User: A glutamate on a helix, ringed by antibody side chains, marks this site on a PadR family transcriptional regulator from Actinomycetes. The binder is an Fv, numbered sequentially along each chain.

Target: MASIRLTRPTLEVLQVLLASTDDDPAWGLRICEEAALGSGTVYPILDRLTERGWIASQEEVVPHPGRPARRFYTLTGTGRKLAEEAVRSRLGQRGTPSPALGADA

Starting design: VH: QVQLVQSGAEVKKPGASVKVSCKASGYTFTSYSIHWVRQAPGQGLEWMGYIVAYTGKTKYHQNFKDRVTMTRDTSISTAYMELSRLRSDDTAVYYCARVRKDGKPDPFFEYWGQGTTVTVSS VL: DIVMSQSPSSLSASVGDRVTITCKSSQSVYIEREGDNYLAWYQQKPGKSPKLLIYWVSTLQSGVPDRFSGSGSGTDFTLTISSLQPEDFATYYCQQADVIKTFGQGTKLEIK

Advisor: Every structure and binding effect here is computed, not measured.

User: VH Ser33 hydrogen-bonds to that glutamate, target Glu33. Will the target be bound less tightly after VH Ser33 to Asn?

Advisor: Yes, less tightly, by prediction. No reliable pose emerges, but there may be little room for a larger side chain.

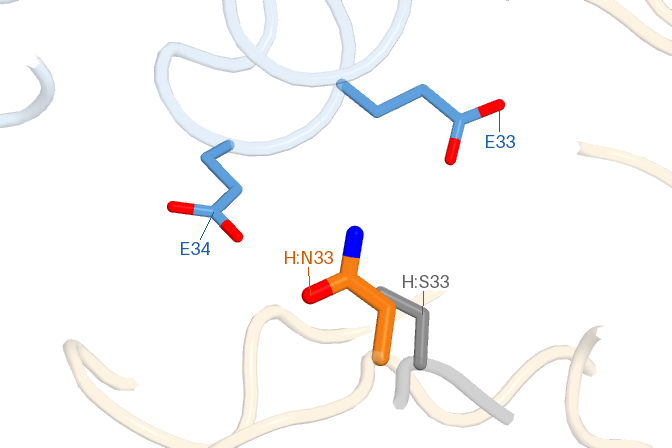
VH Ser33 to Asn, with the old side chain gray, the new one orange, and target Glu33 and Glu34 blue. The close-ups each come from a single predicted structure, whose polar contacts are dashed; the text follows the consensus of the predictions, so the two can differ.

User: VH Tyr50 rests against target Glu33 and hydrogen-bonds to its backbone. Is the binder improved by Tyr50 to Asn?

Advisor: It appears not; predicted binding worsens sharply. The pose is uncertain, though Asn is probably too short to replace the ring and its hydroxyl.

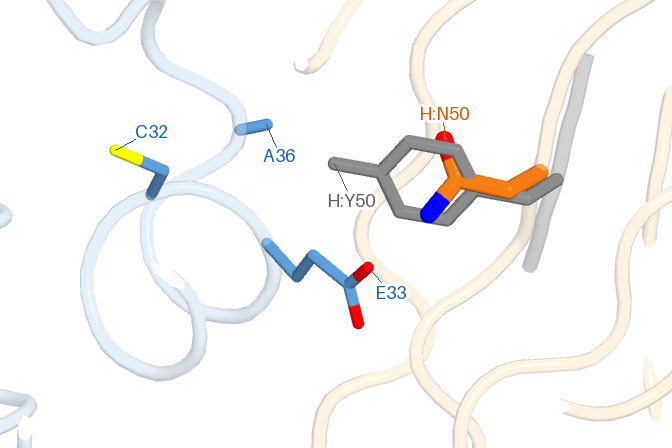
VH Tyr50 to Asn, with target Cys32, Glu33 and Ala36.

User: One candidate combines VH Tyr50 to Phe, Val52 to Phe, Thr58 to Glu and Pro105 to Ala. Besides Tyr50's contacts, Val52 grazes target Glu33 and Glu34, Thr58 grazes target Ala36, and Pro105 has a backbone hydrogen bond with target Arg70. Does this do anything to binding?

Advisor: Yes, it weakens modelled binding. With no dependable structure, none of these edits can be singled out.

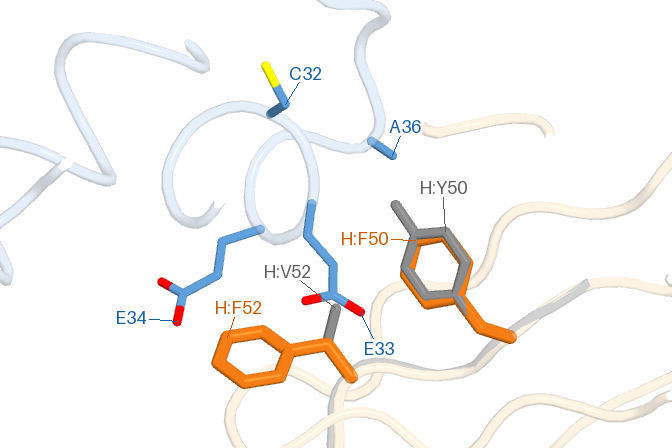
VH Tyr50 to Phe and Val52 to Phe, laid onto the earlier pose by target Glu33 and Glu34.

User: VH Lys57 forms a salt bridge with target Glu12. Does Lys57 to Leu loosen the hold?

Advisor: Yes, a looser hold is predicted. Leu cannot be placed with confidence, but losing the charge pair is a likely cause.

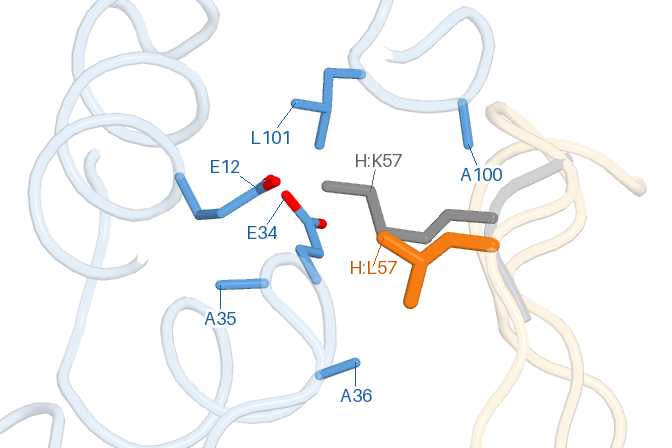
VH Lys57 to Leu, with target Glu12, Ala35 and Ala36.

User: VH His35 hydrogen-bonds to target Glu33, and VL Asp98 to target Ser39. Is the binder improved by VH His35 to Arg, Val52 to Lys and Lys57 to His, plus VL Asp98 to Asn?

Advisor: It appears not; computed binding is far worse, and the pose is unresolved. Crowding at target Glu33 or losing the bridge to Glu12 could contribute.

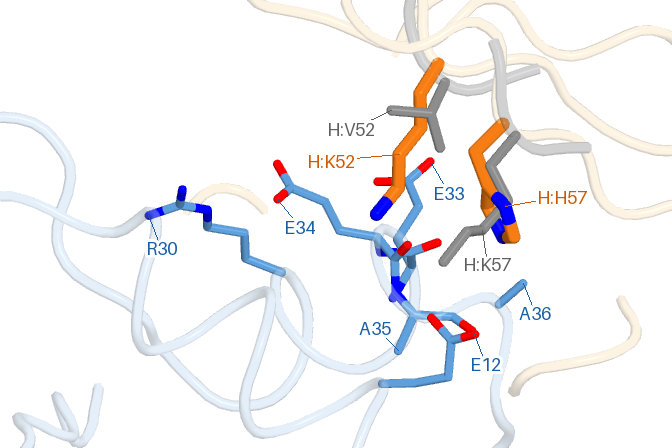
VH Val52 to Lys and Lys57 to His, laid onto the earlier pose by target Glu12, Glu33 and Glu34.

User: VL Arg33 lies against target Tyr43 and pairs with Asp47. Does Arg33 to Ile affect binding at all?

Advisor: Yes, it is predicted to weaken it. The new contacts are unclear, but Ile has no charge to offer target Asp47.

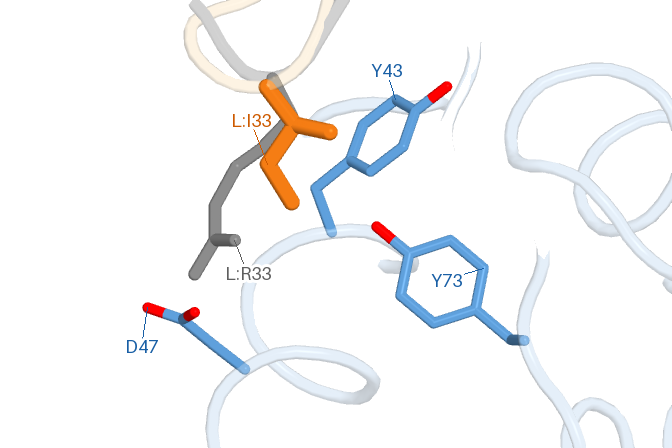
VL Arg33 to Ile, with target Tyr43 and Asp47.

User: VH Lys104 touches target Pro25. Will the target be bound less tightly after Lys104 to Tyr?

Advisor: No, more tightly in the model, making this the best design so far. Tyr contacts target Pro25, Trp27 and Phe72 and has a backbone hydrogen bond with Arg70. An aromatic ring probably suits that nonpolar patch.

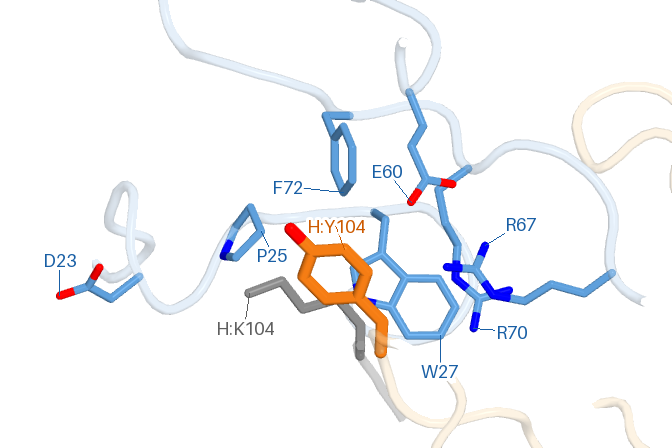
VH Lys104 to Tyr, with target Pro25, Trp27, Arg70 and Phe72.

User: VH Asp106 forms a salt bridge with target Arg70. With VH Tyr104 kept, is Asp106 to Glu an improvement?

Advisor: It appears not; predicted binding worsens. Glu bridges to both target Arg67 and Arg70, so the contacts do not explain the loss.

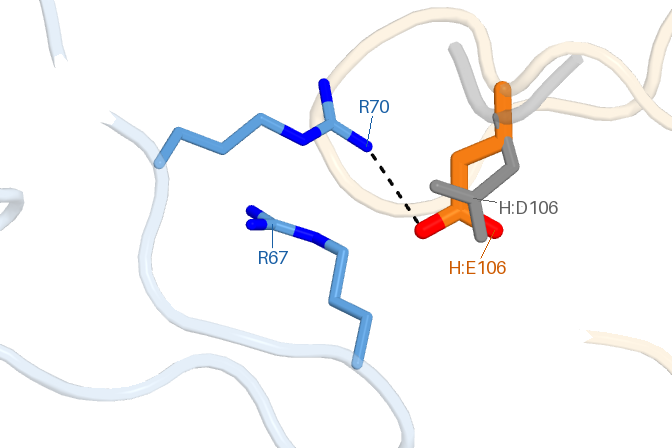
VH Asp106 to Glu, with target Arg67 and Arg70.

User: VL Asp36 sits against target Pro68. Does Asp36 to Asn do anything?

Advisor: Not really, it is computed to be about neutral, and Asp stays. Asn keeps the contact, suggesting the charge matters little in this pose.

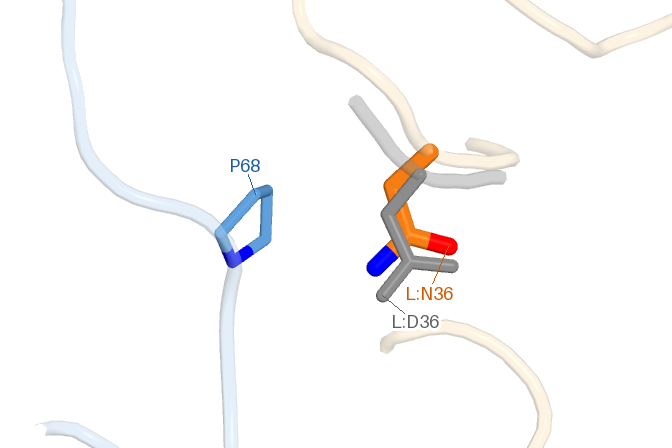
VL Asp36 to Asn, with target Pro68.

User: VH Lys59 leans on target Ala36. Will binding be weaker after Lys59 to Val?

Advisor: Yes, weaker by prediction. Val still reaches Ala36, but VH Tyr104 loses its packing with target Trp27, and VL Ile31 and Glu34 lose theirs with target Tyr43. The cost may be indirect.

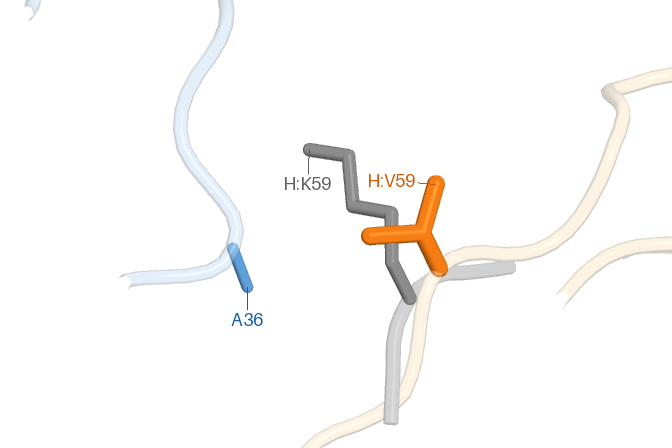
VH Lys59 to Val, with target Ala36.

User: VH Pro105 now touches target Trp27, and VL Thr59 hydrogen-bonds to the backbone of target Gly66. Is the binder improved by VH Tyr104 to Arg and Pro105 to Tyr, with VL Arg33 to Tyr and Thr59 to Asn?

Advisor: It appears not; modelled binding worsens. VH Tyr105 and VL Tyr33 hydrogen-bond to target Glu33 and Asp47 respectively, and VL Asn59 keeps the Gly66 bond. However, VH Arg104 lies near the like charges of target Arg30 and Arg70, the Asp47 salt bridge goes, and VH Ser33 and Asp102 lose hydrogen bonds. Any of these could matter.

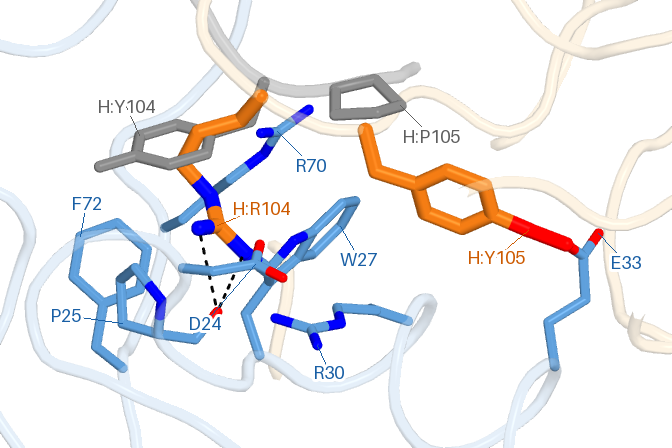
VH Tyr104 to Arg and Pro105 to Tyr, with target Trp27, Arg30, Glu33 and Arg70.

User: VH Ser33 still bonds to target Glu33 in the best design so far. Does Ser33 to Arg change binding?

Advisor: Yes, it greatly weakens predicted binding, leaving no trustworthy pose. As with Asn, size may be the problem, despite the complementary charge.

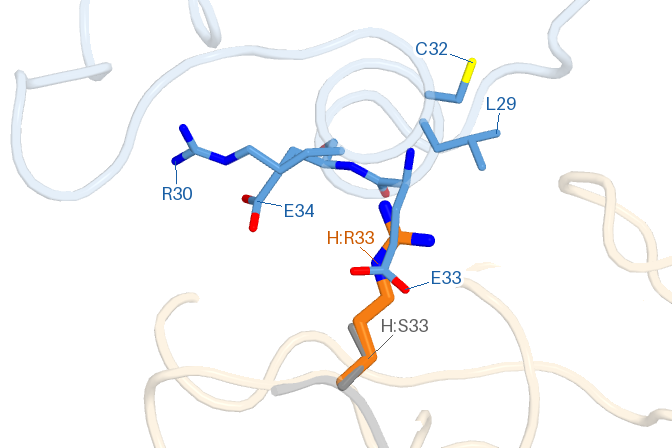
VH Ser33 to Arg, laid onto the earlier pose by target Arg30, Glu33 and Glu34.

User: VH Pro105 contacts target Trp27 and Arg70. Will the target be held less tightly after Pro105 to Lys?

Advisor: No, far more tightly by computation, so the edit is kept. Lys forms salt bridges with target Asp24 and Glu34 and a backbone hydrogen bond with Trp27. The pose shifts, bringing VL Ile31 onto target Leu29 and VL Glu34 onto target Trp27 and Arg70. These gains seem to outweigh the nearby positive charge of target Arg30 and lost hydrogen bonds from VH Ser33 and Asp102.

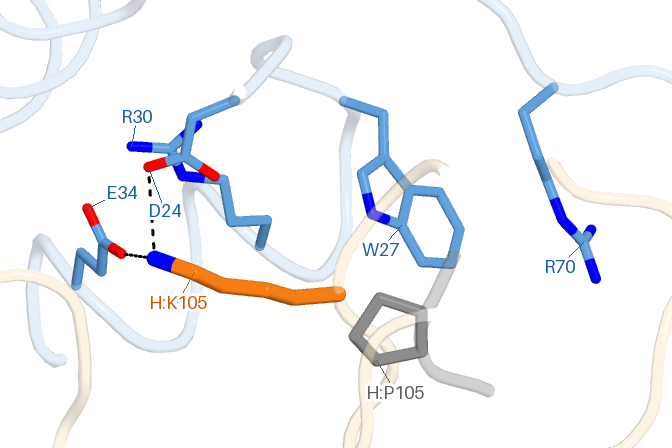
VH Pro105 to Lys, with target Asp24, Trp27, Arg30 and Glu34.

User: In this pose VL Asp36 forms a salt bridge with target Arg70. Is the binder improved by Asp36 to Lys?

Advisor: It appears not; expected binding falls steeply. The pose moves again, and Lys bonds to the backbone of target Ala69, close to Arg70. Repulsion probably replaces attraction, whereas the earlier Asn was uncharged and had no bridge to break.

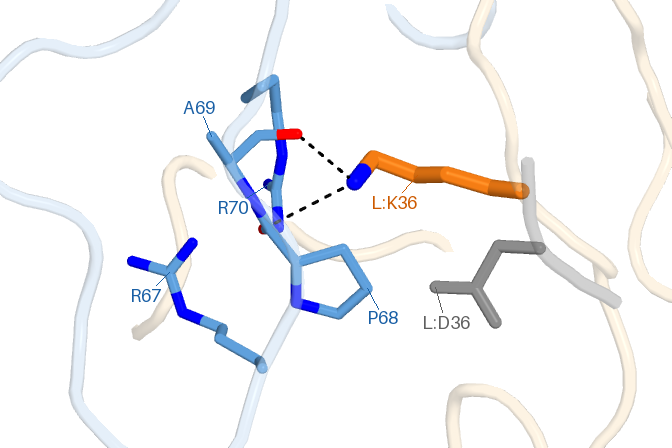
VL Asp36 to Lys, with target Ala69 and Arg70.

User: VH Ser31 only brushes target Asp24 and Glu34. Does Ser31 to Thr make any difference?

Advisor: Not really, the prediction is about the same, and Ser stays. Thr just skims target Glu34, probably too peripheral to matter.

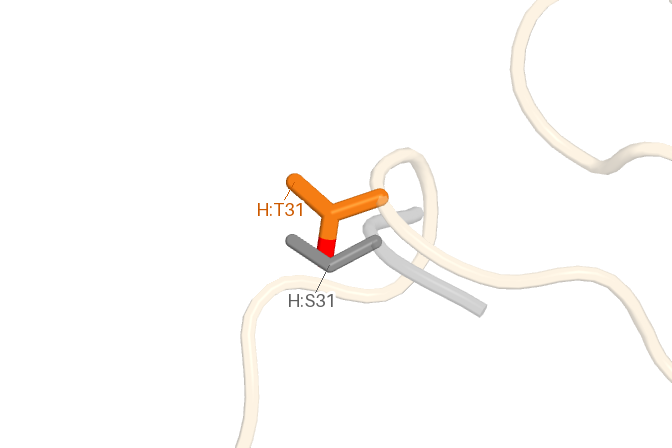
VH Ser31 to Thr, with no target residue close enough to draw.

User: VL Val99 touches target Cys32, while VH Tyr54, VL Tyr38 and VL Asp98 now lack steady contacts. Will binding be looser after VH Tyr54 to Arg with VL Tyr38 to Phe, Asp98 to Gly and Val99 to Leu?

Advisor: No, it is predicted to be tighter, and all four are kept. VH Arg54 pairs with target Glu34. In VL, Phe38 meets target Trp27 and Leu29, Gly98 grazes Leu29, and Leu99 covers target Cys32 and Glu33. Both charge pairing and nonpolar contact may help, but no edit is isolated.

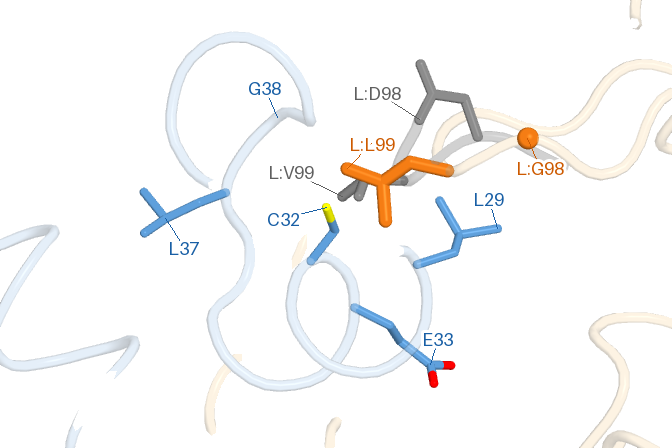
VL Val99 to Leu and Asp98 to Gly, with target Leu29, Cys32 and Glu33.

User: Which candidate is best overall?

Advisor: That one, which also carries VH Lys104 to Tyr and Pro105 to Lys. It is predicted to bind far better than the start, with a confidently modelled interface.

Final design: VH: QVQLVQSGAEVKKPGASVKVSCKASGYTFTSYSIHWVRQAPGQGLEWMGYIVARTGKTKYHQNFKDRVTMTRDTSISTAYMELSRLRSDDTAVYYCARVRKDGYKDPFFEYWGQGTTVTVSS VL: DIVMSQSPSSLSASVGDRVTITCKSSQSVYIEREGDNFLAWYQQKPGKSPKLLIYWVSTLQSGVPDRFSGSGSGTDFTLTISSLQPEDFATYYCQQAGLIKTFGQGTKLEIK

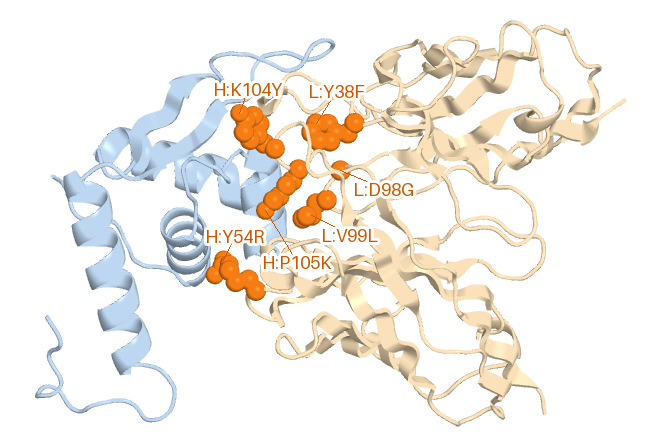
The final complex, with the target pale blue, the binder pale orange and side chains that differ from the start as orange spheres.

User: What does this target want from a binder?

Advisor: Around target Glu33, the predictions favor a small Ser33 and an aromatic Tyr50 in VH. They favor an aromatic at VH 104 for target Pro25 and Phe72, and positive side chains facing the target's acids: VH Lys105 at Asp24, VH Lys57 at Glu12 and VL Arg33 at Asp47. VH Arg54 and VL Phe38, Gly98 and Leu99 are supported only as a group.

They disfavor bulk at VH 33 and positive charge at VL 36, near target Arg70. They also prefer Asp to Glu at VH 106 and Lys to Val at VH 59, even though both replacements keep their local contacts.